A Greasy Helical Groove with a Polar Rim: A Binder Design Case Study

The target, a helix-turn-helix transcriptional regulator from an uncultured Acetatifactor species, poses a familiar problem of molecular recognition. Its site is a greasy surface built from helices and edged with polar and positively charged side chains. A binder must cover the grease without burying unpaired charge, and must still answer the polar groups at the edge. The binder here was a small helical protein of 76 residues. The complexes and the effect of every change were computed with a structure prediction model, not measured.

Target sequence: MLQICEKIFGCTFSQLLNQIRFQKAHLFLKNSSLTVNQISKMLGYENPENFMWVFKKIHKMTPSQYRELYHGKTGEERPS
Starting binder sequence: SMSLAEAKQKLINYFVAVSAGDEEESERIANEIMDFAKDPENKKELRKALKFLRKVLKKLPDPNFDRIYRYFRKFL

Here is the predicted structure of the unmutated complex.
């Protein structure tokens, strides 16, 4: 079923799509004040719960926790 | 010495960088890909990966990916 994707990229089609979504999410979480809802819509998720579930399943933390790694832990916090 | 797997990852990173408006990073990545593609066998394999990657990118609601694909494909 997904042999072509595995031969070319070493992962399933869904895994590759989610990897790309995560890379975009990373940039939005790191570099913007966009809400998780806004990011979810920009990544093509039907609703933010799906985005949060997939994100947490893959990366073992929520998008908000992930943002904290880059924004709020060093005293360089932003009010968003 | 970049591997084929690394070059395929750089294809993904290129589209993400362009999508984010990071012109400096996207240009740097494109130059690395083009250097790797000077070898005809590497170019052939990257072209296969690029064509498949287009299918994945079309699932995203970013209208720029197809335009970026068409432009970059001229080099591969």
């Amino acid at each position: 079923m997904l042999q072509i994707c595995e031969k070319i990229f070493g992962c399933t089609f869904s895994q590759l799509l989610n990897q790309i979504r995560f890379q975009k999410a990373h940039l939005f979480l790191k570099n913007s004040s966009l809400t998780v809802n806004q990011i979810s819509k920009m990544l093509g998720y039907e609703n933010p719960e799906n985005f949060m579930w997939v994100f947490k399943k893959i990366h073992k933390m929520t998008p908000s926790q992930y943002r904290e790694l880059y924004h709020g832990k060093t005293g360089e916090e932003r009010p968003s | 010495s970049m591997s084929l797997a690394e070059a395929k990852q750089k294809l993904i990173n290129y589209f993400v960088a362009v999508s984010a408006g990071d012109e400096e990073e996207s240009e740097r990545i494109a130059n690395e890909i083009m250097d790797f593609a000077k070898d005809p066998e590497n170019k052939k394999e990257l072209r296969k990966a690029l064509k498949f990657l287009r299918k994945v990118l079309k699932k995203l609601p970013d209208p720029n990916f197809d335009r970026i694909y068409r432009y970059f494909r001229k080099f591969l």

In the starting model, the binder's first and third helices covered the target. On helix 3, binder Phe52 lay against target Ile4, Cys5, Ile8, Phe9 and Phe13, while Val56 met target Phe13, Leu16 and Leu17. On helix 1, binder Ile12 touched target Phe9 and Ile20. In the loop after helix 3, binder Leu60 covered target Leu17, Ile20 and Arg21, and Asp62 formed a salt bridge with target Lys24. This was the first template.

The first step placed isoleucine in place of Phe52 and arginine in place of Lys55, both on helix 3. The predicted verdict was an equivalent binder, so the template stayed as it was. Ile52 kept target Ile4, Cys5 and Phe9 but lost Ile8 and Phe13, and Arg55 made only slight contact with target Met1 and Phe13. Isoleucine is smaller than phenylalanine but still greasy, which may be why so little changed.

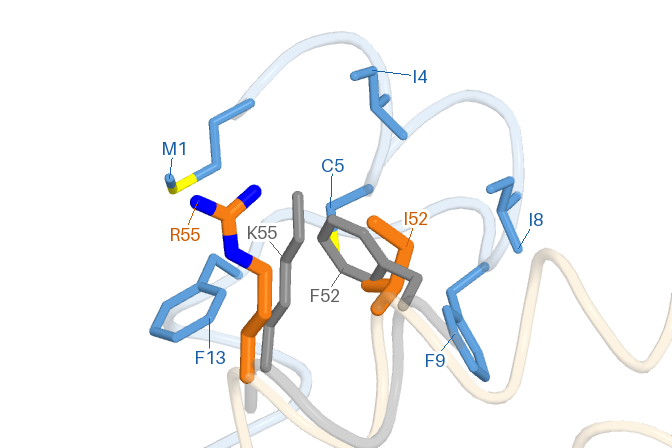
Isoleucine in place of Phe52 and arginine in place of Lys55, near target Met1, Ile4, Cys5, Ile8, Phe9 and Phe13; old side chains are gray, new ones orange and the target's blue. The close-ups each come from a single predicted structure, whose polar contacts are dashed; the description keeps to bonds found in a majority of the models.

The next step combined leucine in place of Lys8, glutamine in place of Ile12 and proline in place of Lys59. From what the model said, this set likely diminished binding, and by a large margin; the template was kept. Lys8 had hydrogen-bonded to the backbone of target Ile8, and Lys59 had rested on target Phe13 and Leu17, but the variant could not be placed reliably on the target. Proline fits poorly within a helix, a possible cause, though the three substitutions cannot be separated.

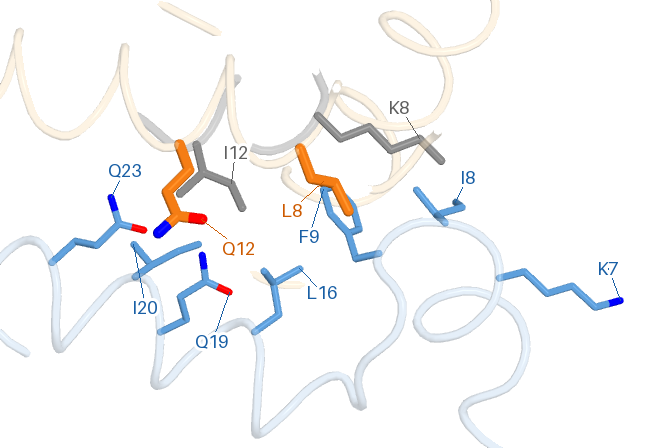
Leucine in place of Lys8 and glutamine in place of Ile12, laid onto the earlier design's pose, near target Phe9, Gln19, Ile20 and Gln23.

Three helix 3 substitutions followed: threonine in place of Phe52, histidine in place of Val56 and glutamate in place of Lys59. With them, the binder was predicted to hold the target far less tightly, and the template did not change. Phe52 and Val56 had supplied much of the greasy contact, from target Ile4 across to Leu17, and the model no longer gave a dependable arrangement. The more polar replacements probably suited that surface poorly.

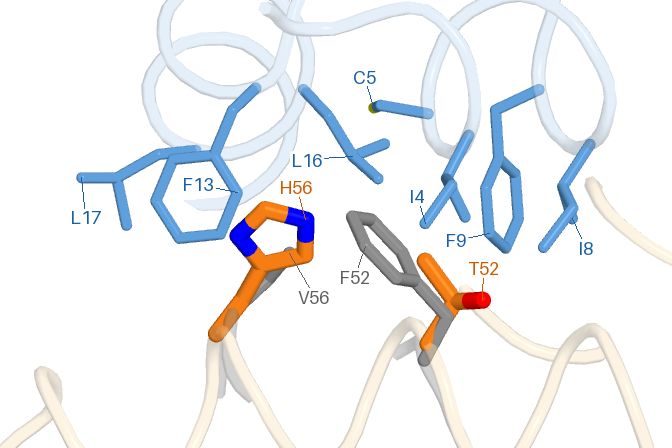
Threonine in place of Phe52 and histidine in place of Val56, laid onto the earlier design's pose, near target Ile4, Phe9, Phe13, Leu16 and Leu17.

Another step brought serine in place of Lys8, phenylalanine in place of Leu53 and alanine in place of Leu60. In the model, these rendered the binder much less sticky toward the target, and they were set aside. Leu60 had covered target Leu17, Ile20 and Arg21, whereas Leu53 had only grazed target Phe9 and Ile20. No trustworthy contacts remained to compare. Alanine may simply be too small to fill the place of Leu60, but the set does not isolate it.

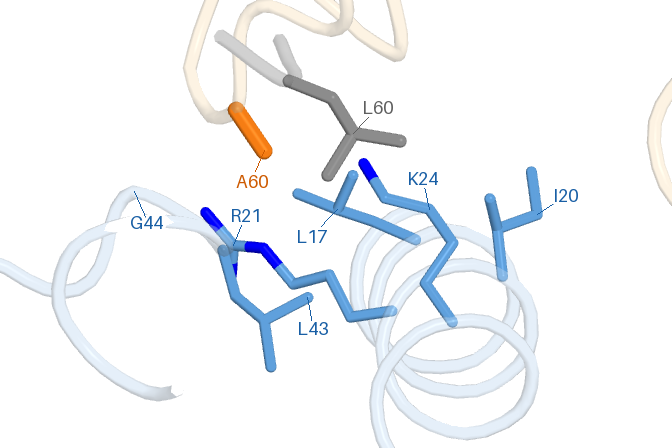
Alanine in place of Leu60, near target Leu17, Ile20, Arg21, Lys24 and Leu43.

The template was then given lysine in place of Gln9, lysine in place of Phe52 and tyrosine in place of Leu60. What this set did, basically, was reduce predicted binding sharply, so it was not kept. Gln9 had hydrogen-bonded to target Gln19 and Gln23, and again the binder's placement became uncertain. A likely problem was the charge of Lys52 in a setting of target isoleucine, cysteine and phenylalanine.

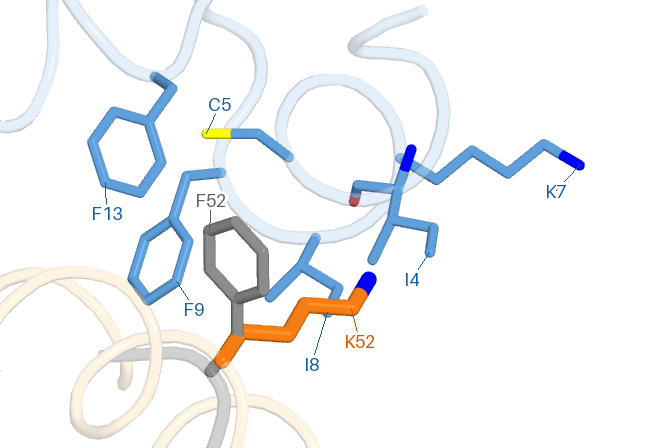
Lysine in place of Phe52, laid onto the earlier design's pose, near target Ile4, Cys5, Ile8, Phe9 and Phe13.

Lysine in place of Phe52 was tried again, now with alanine in place of Leu53 and isoleucine in place of Leu60. The predicted verdict was a badly impaired binder, and the template stood. Once more the model offered no reliable set of contacts. The charged Lys52 is again a reasonable suspect, but Ala53 and Ile60 were changed alongside it.

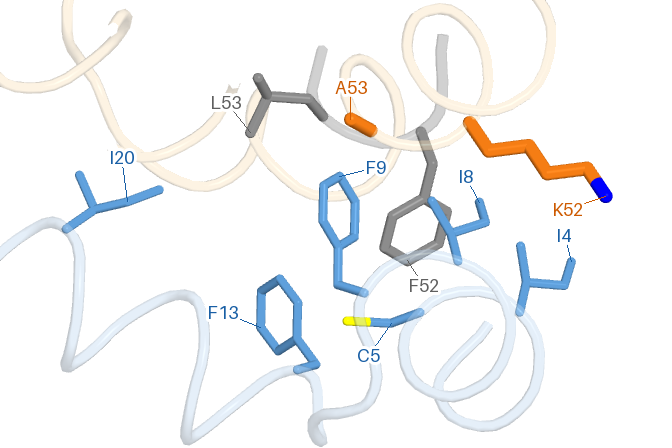
Lysine in place of Phe52 and alanine in place of Leu53, near target Ile4, Cys5, Ile8, Phe9, Phe13 and Ile20.

The following step joined leucine in place of Ala17, on helix 1, to isoleucine in place of Phe52 and arginine in place of Lys55. From what the model said, the trio likely enhanced binding, a plain gain, and all three substitutions entered the template. The latter pair had made no difference alone, so the gain depended on adding Leu17. Yet neither Ala17 nor Leu17 held a steady target contact. Arg55 now met target Met1, and binder Phe65 gained target Lys24, while Gln9 lost its hydrogen bond to target Gln23. These contacts do not explain how Leu17 helped.

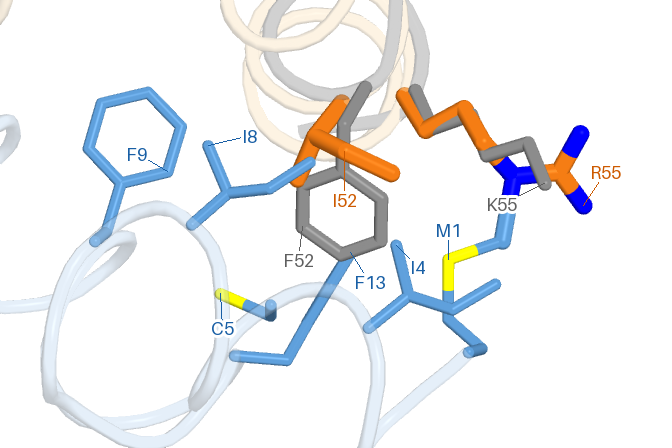
Isoleucine in place of Phe52 and arginine in place of Lys55, near target Met1, Ile4, Cys5, Ile8, Phe9 and Phe13.

On this new template, helix 1 received lysine in place of Ala5, alanine in place of Lys8 and valine in place of Ile12. With these, the binder was predicted to hold the target more tightly, again a plain gain, and all three were carried forward. Lys5 reached target Phe9 and Gly10, where Ala5 had made no steady contact. Ala8 gave up a hydrogen bond to the backbone of target Ile8 but lay against Phe9, and Val12 kept target Phe9 and Ile20 while losing Leu16. The longer side chain of Lys5 may have helped, though its share is unknown.

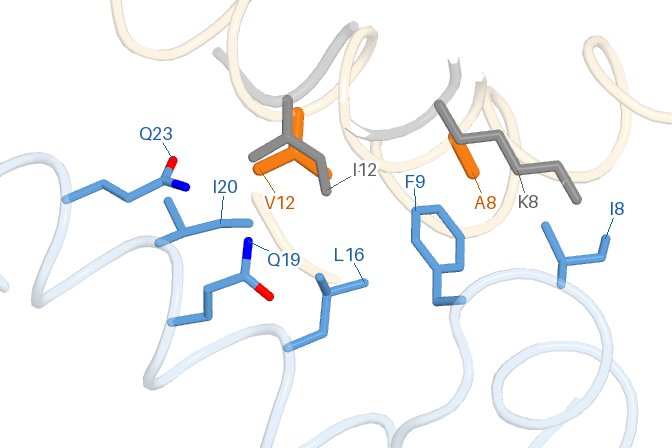
Alanine in place of Lys8 and valine in place of Ile12, near target Ile8, Phe9, Leu16 and Ile20.

Next came alanine in place of Val12, glutamate in place of Ile52 and methionine in place of Leu53. In the model, they rendered the binder plainly less sticky toward the target, and the template was retained. Ala12 made only faint contacts, and Glu52 kept target Cys5 and Phe9 but lost Ile4. Met53 gained firmer contact with target Phe9 and Ile20, which did not rescue the set. A charged glutamate probably sat poorly in such greasy company.

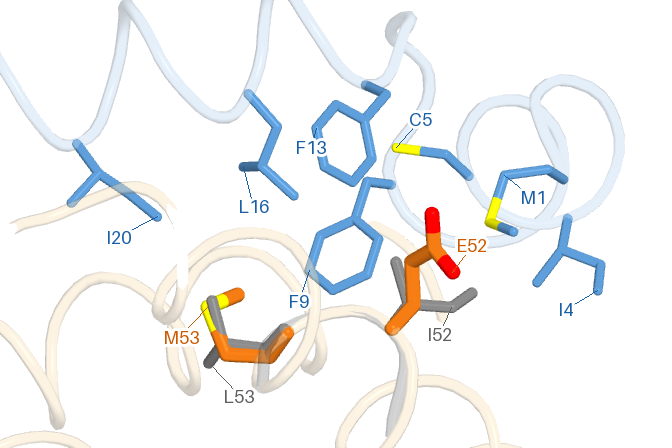
Glutamate in place of Ile52 and methionine in place of Leu53, near target Ile4, Cys5, Phe9 and Ile20.

Lysine in place of Asn13, glutamate in place of Lys59 and glycine in place of Asp62 were tried together. What they did, basically, was reduce predicted binding, by a plain margin, and none was kept. Asn13 lost its hydrogen bond to target Gln23, and Asp62 its salt bridge with target Lys24. Glu59 still lay against target Phe13 and Leu17. Loss of the negative charge facing Lys24 is a likely contributor.

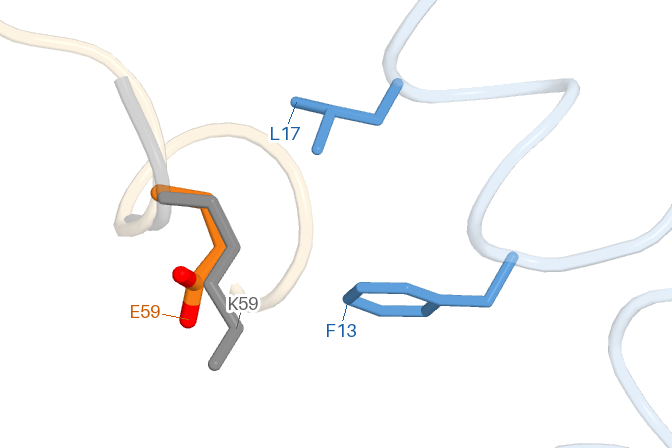
Glutamate in place of Lys59, near target Phe13 and Leu17.

A further step used isoleucine in place of Leu4, glutamine in place of Leu53 and asparagine in place of Leu60. The predicted verdict was a severely impaired binder, and the template remained. Leu4 had touched target Ile8, and Leu60 had still covered target Leu17, Ile20 and Arg21, but the variant's position on the target was no longer dependable. Polar Asn60 was probably a poor exchange for a greasy leucine, though it was not tested alone.

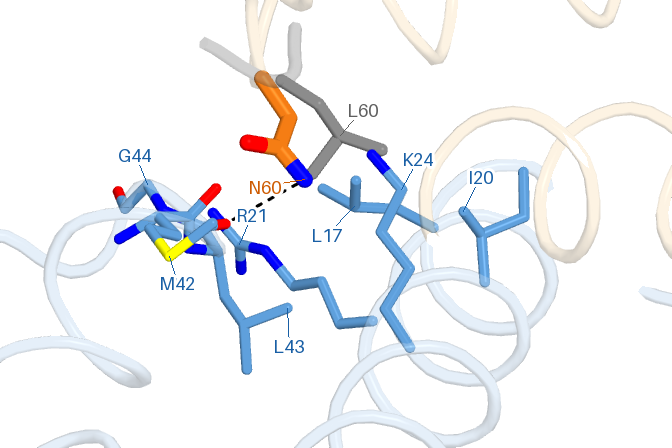
Asparagine in place of Leu60, near target Leu17, Ile20, Arg21, Lys24 and Leu43.

Helix 3 was then altered with isoleucine in place of Lys48, glycine in place of Ala49 and phenylalanine in place of Val56. From what the model said, the set likely diminished binding, and greatly, so it was dropped. Ile48 gained target Ile8 and Phe56 added target Ile20, but Gly49 made weaker contact with target Phe9, and binder Leu60 lost target Ile20 and Arg21. The bulk of Phe56 may have disturbed its surroundings.

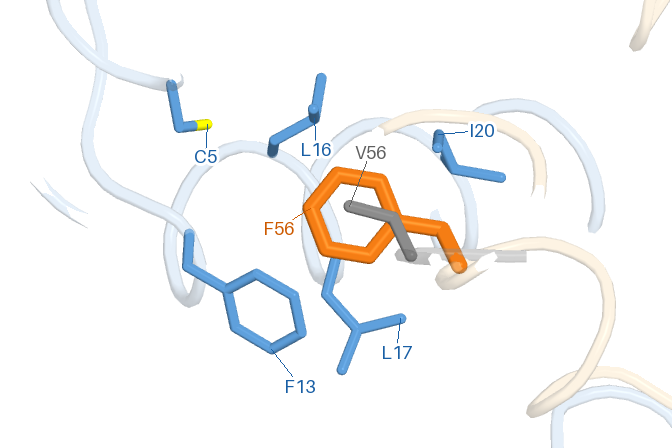
Phenylalanine in place of Val56, near target Phe13, Leu16, Leu17 and Ile20.

Two neighbors were changed next, with histidine in place of Lys59 and isoleucine in place of Leu60. With both, the binder was predicted to hold the target more tightly, a plain gain, and both joined the template. His59 kept target Phe13 and Leu17. Ile60 kept target Leu17, Ile20 and Arg21 and added Lys24 and Leu43. That wider greasy contact may account for the gain, although the two were not separated.

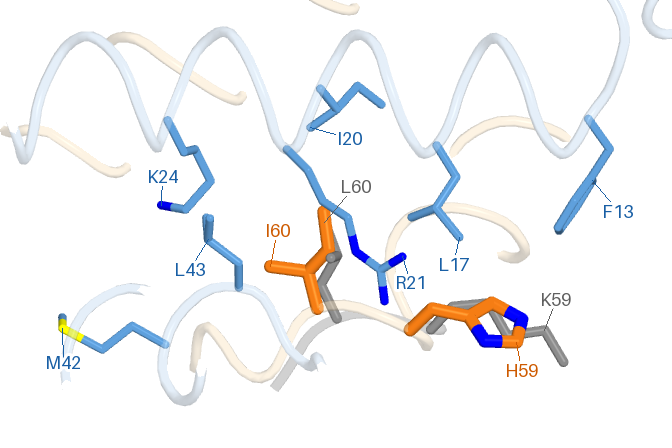
Histidine in place of Lys59 and isoleucine in place of Leu60, near target Phe13, Leu17, Ile20, Arg21, Lys24 and Leu43.

Attention moved to residues without steady target contact: tyrosine in place of Phe15 on helix 1, with leucine in place of Ile29 and glutamate in place of Asp35 on helix 2. In the model, these rendered the binder much less sticky toward the target, and the template was unchanged. Tyr15 gained target Ile20, while binder Phe65 lost target Lys24. The contacts do not explain so large a drop.

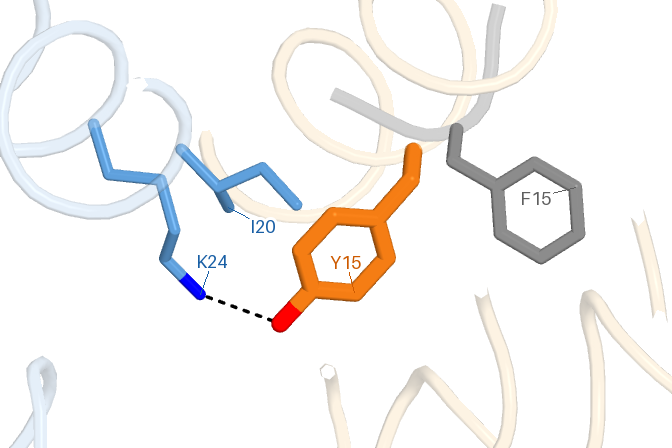
Tyrosine in place of Phe15, near target Ile20 and Lys24.

Tyrosine in place of Lys5, lysine in place of Ala8 and lysine in place of Ala49 made up another step. What they did, basically, was cut predicted binding heavily, and they were discarded. Tyr5 lost target Phe9 and Gly10. Lys8 and Lys49 gained hydrogen bonds to the backbones of target Phe9 and Ile8, respectively, without making up the deficit. Lysine is much bulkier than alanine, and Lys49 may have been crowded against the target.

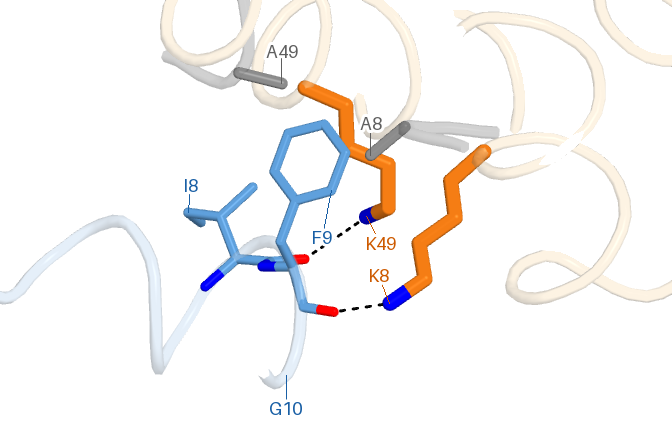
Lysine in place of Ala8 and lysine in place of Ala49, near target Ile8, Phe9 and Gly10.

Tyrosine in place of Phe15 and leucine in place of Ile29 then returned without the change at Asp35. The predicted verdict was once more a greatly impaired binder, and the template held. The change at Asp35 was therefore not needed for a large loss. Tyr15 now touched target Ile20 and Lys24 and hydrogen-bonded to Lys24, while binder Asn13 lost its hydrogen bond to target Gln23. Why the balance was so unfavorable is not clear from the contacts.

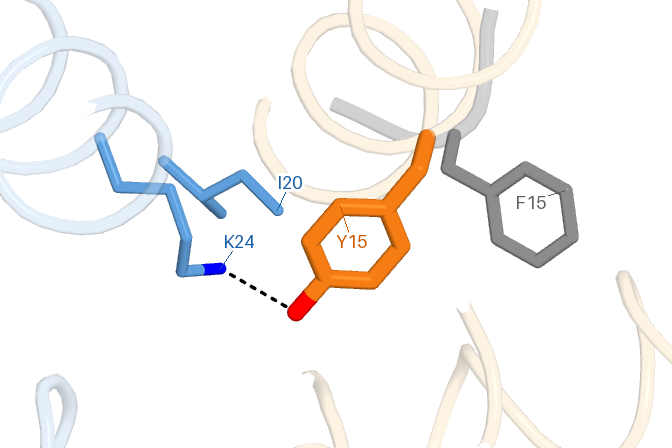
Tyrosine in place of Phe15, without the change at Asp35, near target Ile20 and Lys24.

Phenylalanine in place of Val12 was paired with aspartate in place of Glu45 on helix 3. From what the model said, the pair likely diminished binding by a large margin, and the template was left alone. Phe12 met target Gln19, Ile20 and Gln23 but lost Phe9. Binder Ala49 also lost target Phe9, and Asn13 its hydrogen bond to Gln23. Phenylalanine was probably too large for this place, although Asp45 was changed too.

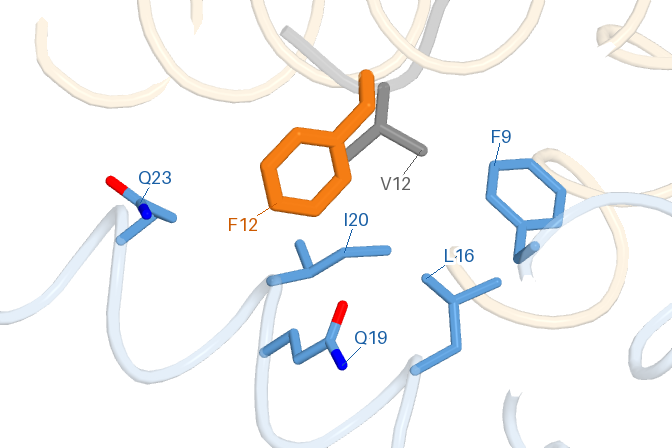
Phenylalanine in place of Val12, near target Phe9, Gln19, Ile20 and Gln23.

The best design overall was thus the template set by His59 and Ile60, which also carried Lys5, Ala8, Val12, Leu17, Ile52 and Arg55. It was predicted to bind far better than the starting binder.

Best binder sequence: SMSLKEAAQKLVNYFVLVSAGDEEESERIANEIMDFAKDPENKKELRKALKILRRVLKHIPDPNFDRIYRYFRKFL

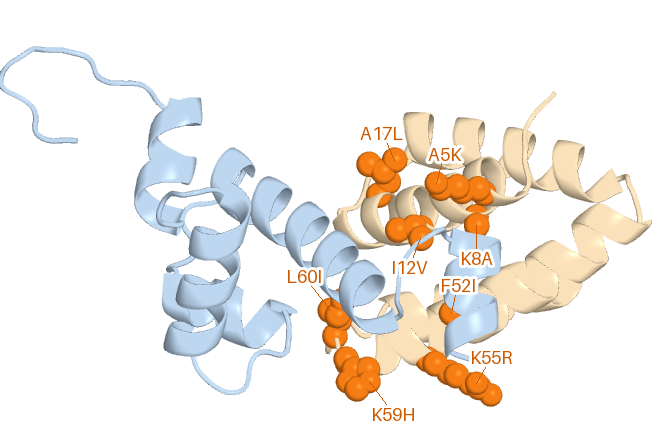
The whole complex, with the target in pale blue, the binder in pale orange and the side chains that differ from the start as orange spheres.

The predictions favor a binder that meets this target's greasy surface with greasy side chains of moderate size. At position 52, isoleucine served well against target Ile4, Cys5 and Phe9, and phenylalanine was an equal alternative at the start; sets with lysine, threonine or glutamate there all lost. Position 12 favored valine or isoleucine facing target Phe9 and Ile20, and position 56 favored valine against target Phe13, Leu16 and Leu17. At position 60, isoleucine or leucine suited target Leu17, Ile20 and Arg21, while sets with alanine, tyrosine or asparagine failed. Alanine at position 49 is best left alone, since sets with glycine or lysine both lost.

At the polar edge, the predictions favor keeping Asp62 opposite target Lys24 and Asn13 beside target Gln23. Position 59 accepted lysine or histidine, and proline or glutamate there appeared only in losing sets. Residues away from the target mattered as well: Leu17 brought a gain, and both sets with Tyr15 fell far. Most substitutions were tested in company, so these are leanings rather than rules. Added contacts or hydrogen bonds alone did not guarantee a better predicted binder.